The target is translation initiation factor IF-3.

Target sequence: MPVIEKKRTRDLPQINERIRFPKIRVIDTDGSQLGILTPQEALQLAEEKELDLVLLSDKADPPVCRIMDYGKYKFEQEKKAREARKKQHTADVKEVKMRYKIEEHDYNVRVKQAERFLKDGDKVKATVMFRGREIQHSDLAEDLLKRMATDLEPFGEVQQAPKKEGRNMMMLISPKK

Starting minibinder sequence: GPSPQDILGGLILLFLVELRRERLRATSDPEKARQYRENIATYFQVLRQMFTEDEIRELAKRV

Computed backbone of the complex, before any changes:
Amino acid sequence: MPVIEKKRTRDLPQINERIRFPKIRVIDTDGSQLGILTPQEALQLAEEKELDLVLLSDKADPPVCRIMDYGKYKFEQEKKAREARKKQHTADVKEVKMRYKIEEHDYNVRVKQAERFLKDGDKVKATVMFRGREIQHSDLAEDLLKRMATDLEPFGEVQQAPKKEGRNMMMLISPKK
Amino acid sequence: GPSPQDILGGLILLFLVELRRERLRATSDPEKARQYRENIATYFQVLRQMFTEDEIRELAKRV
């Protein structure tokens, strides 16, 4: 039955052993082309270097793959994206979700994450989720969001005060300049 | 919410965490063990820069 579960994860990334094309065009770490290889040949080259074989394009014929340290690549990509956002004043909205009964430790984790997002120049949407008749506890959820706003005051400013939205209560915090 | 590209990148990082954990369990070479632990730490550093803890948990269910 493993085949059925693999169908449920159809969007899993094609990397290393998961690359299953008959032939691929392979780009080495330095950008030079190694030519057209089988995935097995390319994977062996990547493994000898303790690197990863990564699918870049499945729409090319043959598909294009690159041998790289994916962790390093992604770290630099994220760093560049964050620097570009600051220069262009482009901000994402990051969502932090919790229940009104959130335990103290889990609350502190979410505050730390929100702080990090605000320091990066992103807005934070803080959401308290309700189930069934829990909506009658909206006063407690509002108090929780107000506490979070106070805890984040050094890093952000409330743009949207706590309000009910569907089966949730939400607040929006913008980063301070 | 996270873009499709961010989601793909996150799934790749989580898959690599599992691959490096598997290699860490299999190796007796202390230099390789150190390297694999360092790789895993780097992958989580990037994940936490891209996603909330809840988002990482949800992505991990798909790997």

All structures and binding effects here are model predictions, so experiments might show something different.

## Mutant 1: L8Y

Predicted affinity following L8Y turns out higher than that of the starting design, our first reference. Leucine 8, in the binder's first helix, rests against target P13, and tyrosine keeps the same partner. Aromatic rings often stack well on proline, which may explain the gain. L8Y is carried forward into the new reference.

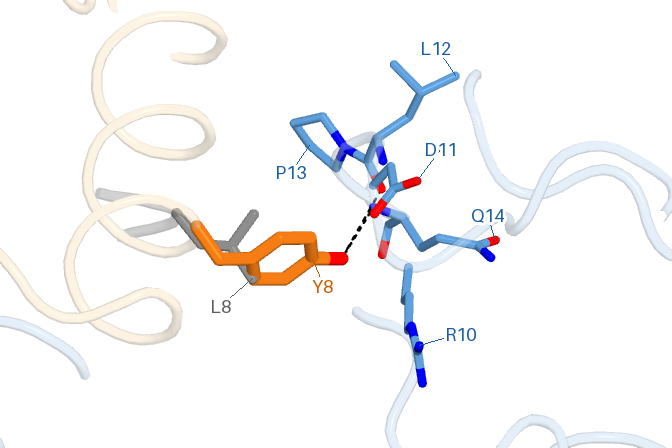
L8Y beside target P13 and its neighbours, with the old side chain in gray, the new one in orange and target residues in blue. The close-ups each come from a single predicted structure, whose polar contacts are dashed; the text goes by what most predictions agree on, which may be fewer bonds.

## Mutant 2: I12A and K32T

The I12A/K32T form of the binder is predicted to grip the target far less tightly. In the reference, I12 in helix 1 lies against target P13 and Y70, while K32 in helix 2 only grazes target E50. The mutant cannot be placed reliably on the target. Losing the hydrophobic bulk of isoleucine is a plausible cause, but the two mutations are not tested separately. Neither is kept.

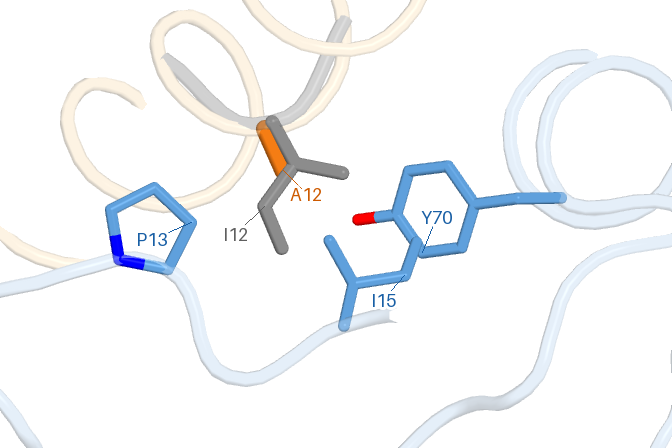
I12A overlaid on the reference pose, with target P13, I15 and Y70.

## Mutant 3: Y8A and F51I

The short version for Y8A with F51I: likely much worse binding. Alanine removes the ring that meets target P13, and isoleucine replaces a binder loop residue in faint contact with target Q113 and F117. No dependable binding arrangement emerges. The result fits a need for a large side chain at position 8, although F51I may contribute. The reference stands.

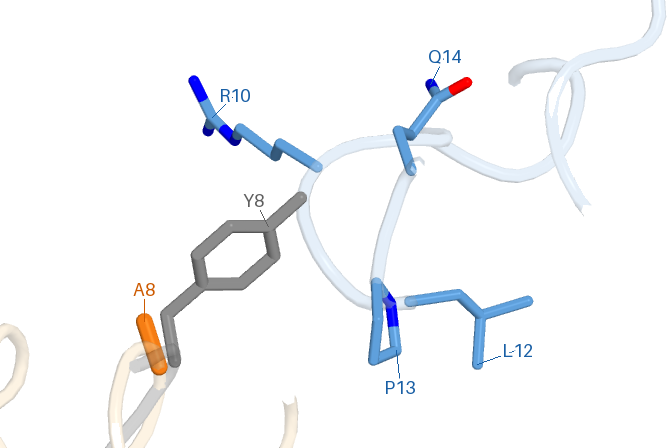
Y8A overlaid on the reference pose, with target R10, L12, P13 and Q14.

## Mutant 4: G9N

The predicted outcome for G9N is a large loss of affinity. Binder G9, in helix 1, makes only glancing contact with target Y70 and K74. With asparagine there, the binder's placement becomes uncertain, so the contacts do not explain the loss. Glycine stays, though a single substitution says little about what else a position accepts.

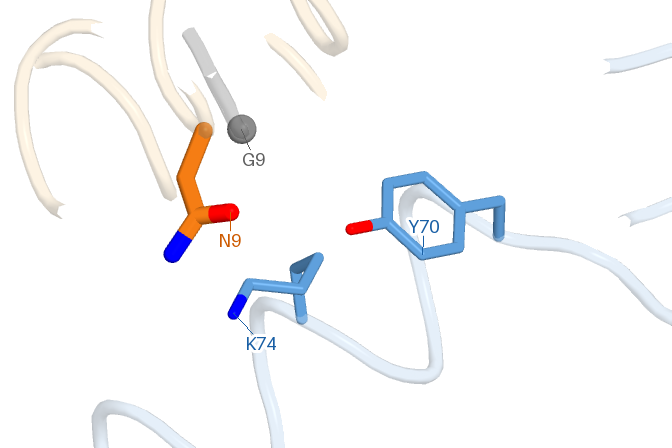
G9N with target Y70 and K74.

## Mutant 5: Y8F and M50F

In the model, the Y8F/M50F mutant looks like a much worse binder than the reference. Y8F removes just the hydroxyl from the ring next to target P13. M50F puts a rigid ring in helix 2, where a flexible methionine lies along target K74 and E78. A poor fit for that ring could be responsible, as could the missing hydroxyl, and there is no trustworthy structure to help decide. Both mutations are dropped.

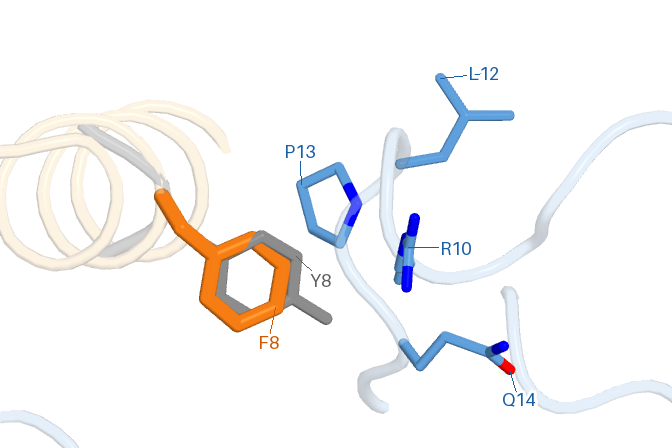
Y8F overlaid on the reference pose, with target R10, L12, P13 and Q14.

## Mutant 6: Q49M and F51M

Predicted engagement of the target strengthens with Q49M and F51M. In helix 2, Q49 forms a hydrogen bond to target R82, whereas M49 settles against target F75 and E78. Loop residue 51 only brushes target Q113 and F117, before and after. Elsewhere, binder F15 gains contact with target P13.

Trading a polar bond, for which water competes, for nonpolar packing may account for the improvement, though neither mutation can take sole credit. Both enter the reference.

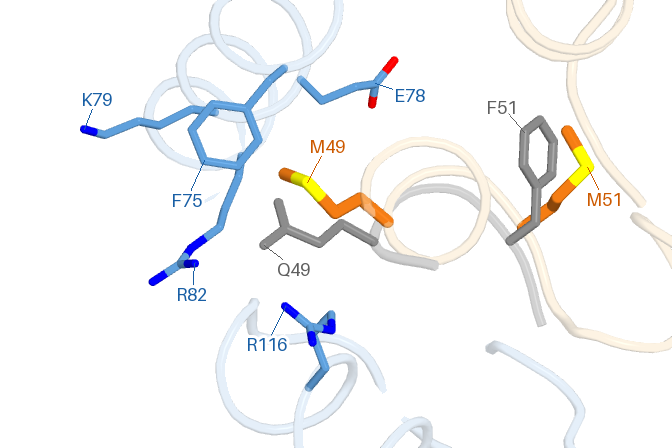
Q49M and F51M with target F75, E78, K79, R82 and R116.

## Mutant 7: F15L and L19D

Computed affinity following F15L and L19D turns out far higher. Both sit in helix 1. F15 touches target L12, P13 and R18, and the smaller leucine retains L12 and R18. L19 hardly reaches target N16, while D19 lies near the similarly negative target E17. Binder T52 also loses its contact with target F117.

These contacts do not explain so large a gain. Leucine might fit more comfortably, or aspartate might suit a largely exposed site better than a hydrophobic residue does. The pair is carried forward as the new reference.

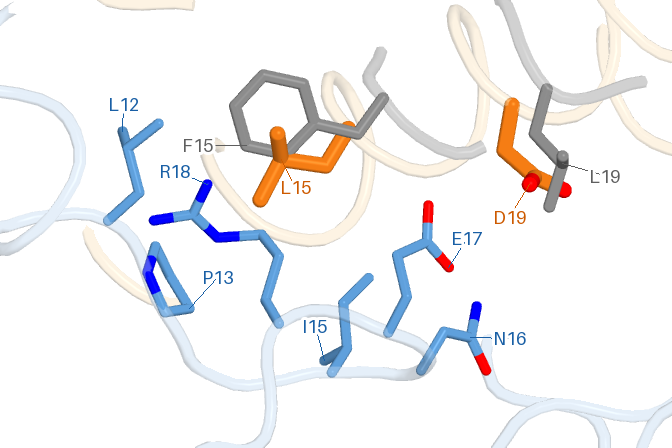
F15L and L19D with target L12, P13, N16, E17 and R18.

## Mutant 8: G9E and Q35R

The G9E/Q35R form is expected to grip the target about as tightly as the reference. Binder E9 lies along target K74 and forms a salt bridge with it, so side-chain size alone is unlikely to explain the G9N result. In helix 2, Q35R turns a packing contact with target E50 into a salt bridge, but binder R23 loses its own bridge to that residue. The arginines may simply be trading a partner. Neither mutation is kept.

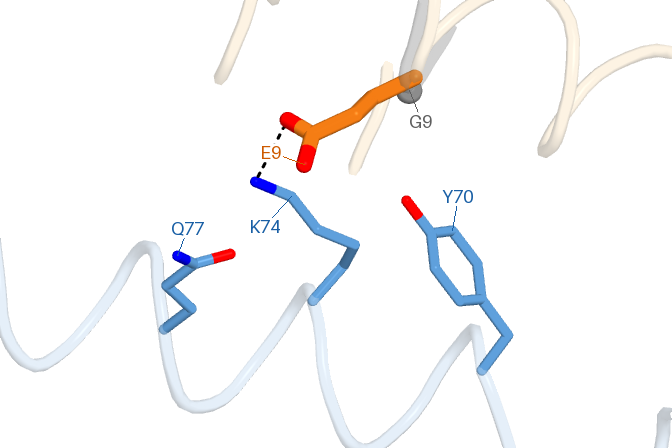
G9E with target Y70, K74 and Q77.

## Mutant 9: R23F

In brief, R23F likely makes binding much worse. R23, in helix 1, pairs with target E50, and the phenylalanine mutant yields no reliable complex. The mutation both removes a charge and introduces a bulky nonpolar ring, so the lost salt bridge need not be the cause. The ring may be poorly suited to this acidic patch of the target. R23 stays.

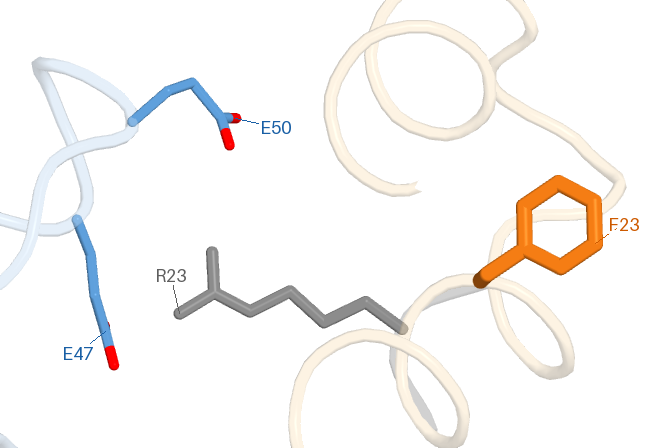
R23F overlaid on the reference pose, with target E47 and E50.

## Mutant 10: G9E and Q45E

For G9E with Q45E, the prediction is essentially no change in affinity. Binder E9 again bridges to target K74. In helix 2, E45 leans on target F75, which Q45 only skims, and binder L15 picks up target P13. Added contacts need not add affinity, perhaps because charged groups must shed water to make them. The reference is unchanged.

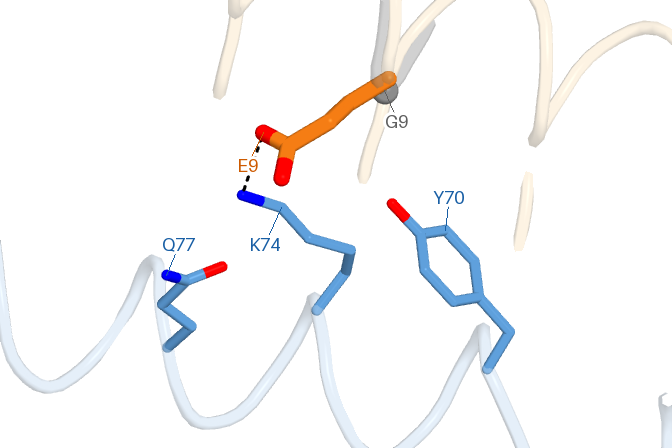
G9E beside target Y70, K74 and Q77.

## Mutant 11: G9E and N39K

As modelled, the G9E/N39K mutant looks like neither a better nor a worse binder than the reference. The bridge from E9 to target K74 returns. N39 in helix 2 has no consistent partner, whereas K39 pairs with target D69. Binder R23 switches from target E50 to E47, and binder L15 gains target P13. The extra ion pairs may be too exposed to water to contribute much, and neither mutation is retained.

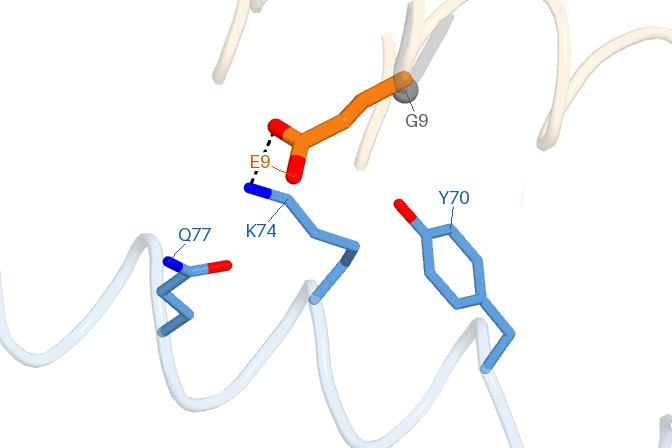
G9E with target Y70, K74 and Q77, the reference binder overlaid on the mutant's pose.

## Mutant 12: R23K

Modelled engagement of the target stays about the same with R23K. Lysine keeps the positive charge but gives up the salt bridge to target E50 and finds no lasting replacement. That bridge therefore seems dispensable, which suggests that R23F suffers from its ring or from losing a charged, water-friendly side chain. The reference keeps arginine.

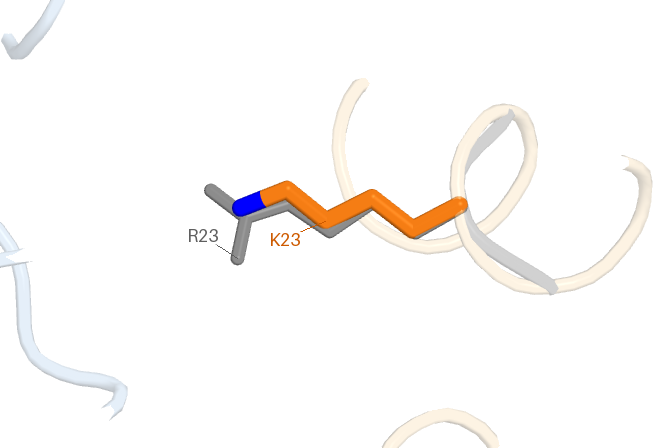
R23K with the reference binder overlaid on the mutant's pose and no target residue near enough to draw.

## Mutant 13: N39K

Predicted affinity following N39K alone turns out roughly unchanged. Lysine again gives this otherwise unengaged binder position a salt bridge to target D69, while the bridge from binder R23 to target E50 disappears. The changes could cancel, but in light of R23K, both bridges may simply be worth little. N39K is not adopted.

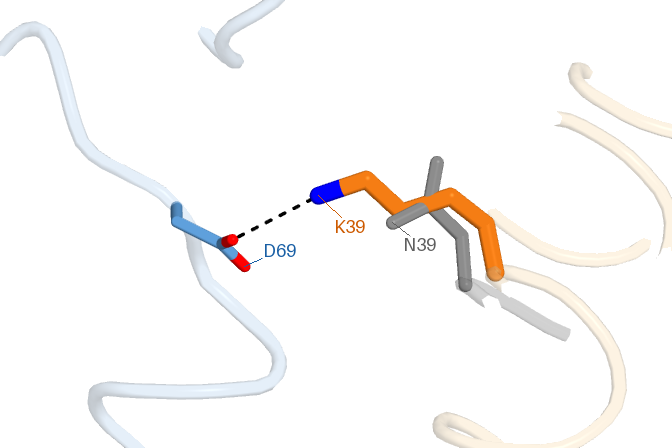
N39K with target D69.

## Mutant 14: G9A and L11I

The G9A/L11I form is computed to hold the target about as tightly as the reference. Alanine's methyl group meets target K74. Also in helix 1, L11 touches target L12 and P13, whereas I11 keeps only P13. Binder Y36 gains contact with target E50. Small gains and losses in packing may balance here, and the reference stays as it is.

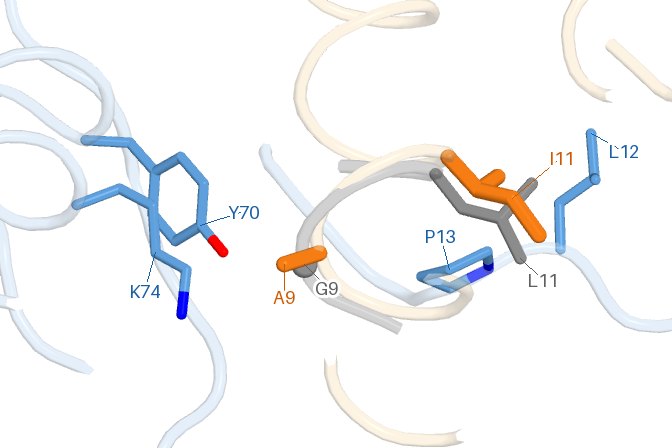
L11I and G9A with target L12, P13, Y70 and K74.

## Mutant 15: Q45L and M49V

The short version for Q45L with M49V: likely worse binding. Binder position 45 loses its slight contact with target F75. Position 49 gives up its packing against target F75 and E78 for a backbone hydrogen bond to target R82, and binder R23 lets go of target E50. Short, branched valine probably cannot match methionine's reach and is less suited to a helix, although Q45L may share the blame. Both are discarded.

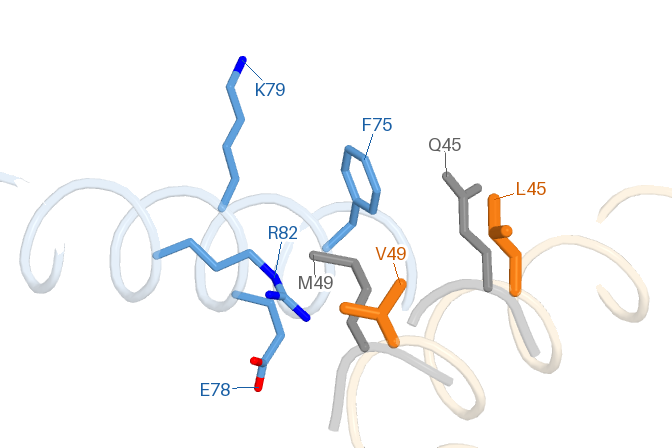
M49V and Q45L with target F75, E78, K79 and R82.

## Mutant 16: L15E

The predicted outcome for L15E is a large loss of affinity. Binder L15 nestles against target L12 and R18. Glutamate loses target L12, touches target I15 and R18, and forms a salt bridge with R18. The bridge apparently does not repay the cost of placing a charge in a partly hydrophobic site. Leucine stays.

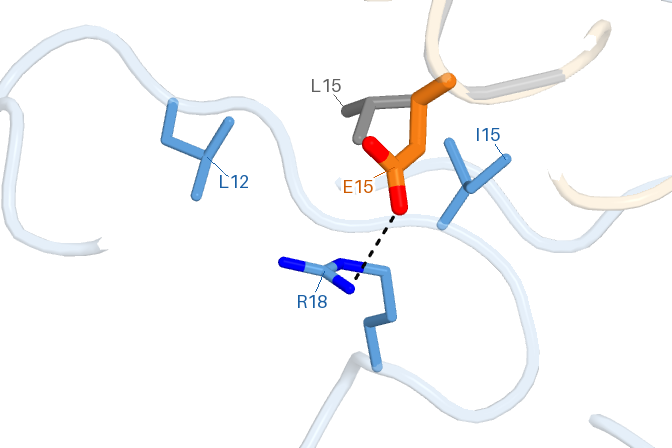
L15E with target L12, I15 and R18, the reference binder overlaid on the mutant's pose.

## The final design

The best design is mutant 7, which carries L8Y, F15L, L19D, Q49M and F51M and is predicted to bind far better than the start.

Final sequence: GPSPQDIYGGLILLLLVEDRRERLRATSDPEKARQYRENIATYFQVLRMMMTEDEIRELAKRV

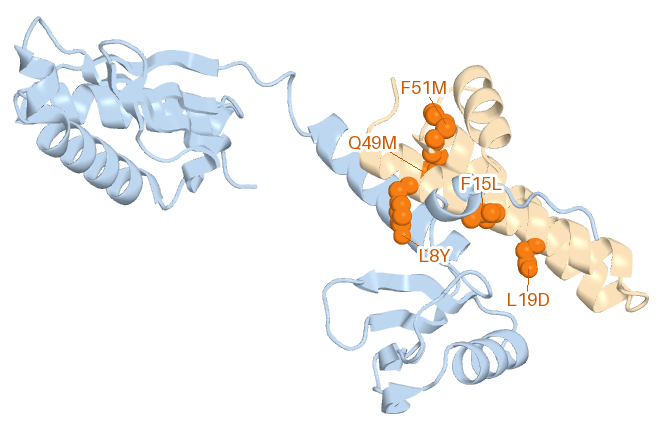
The final complex, with the target in pale blue, the binder in pale orange and side chains that differ from the start as orange spheres.

## What the predictions favor

The predictions favor a hydrophobic face on binder helix 1. Its Y8, L11, I12, L13, L15 and L16 cover a target surface built around L12, P13, I15, R18 and Y70. Tyrosine is preferred to leucine at binder position 8, position 12 probably needs nonpolar bulk, and leucine at 15 does well together with aspartate at 19.

On helix 2, binder Y43, V46, M49 and M50 meet target G71, K74, F75 and E78. Long, flexible methionines appear to suit positions 49 and 50, although that evidence comes from paired mutations.

Binder R20 forms a salt bridge with target D52, and binder R23 and K32 with target E50. Position 23 accepts either arginine or lysine, while mutants with new bridges from positions 9, 35 or 39 bring no clear predicted gain. The predictions argue against glutamate at 15, phenylalanine at 23 and asparagine at 9, and more tentatively against shrinking the side chains at 8, 12 and 49. Overall, they favor well-fitted nonpolar packing over additional charge pairs.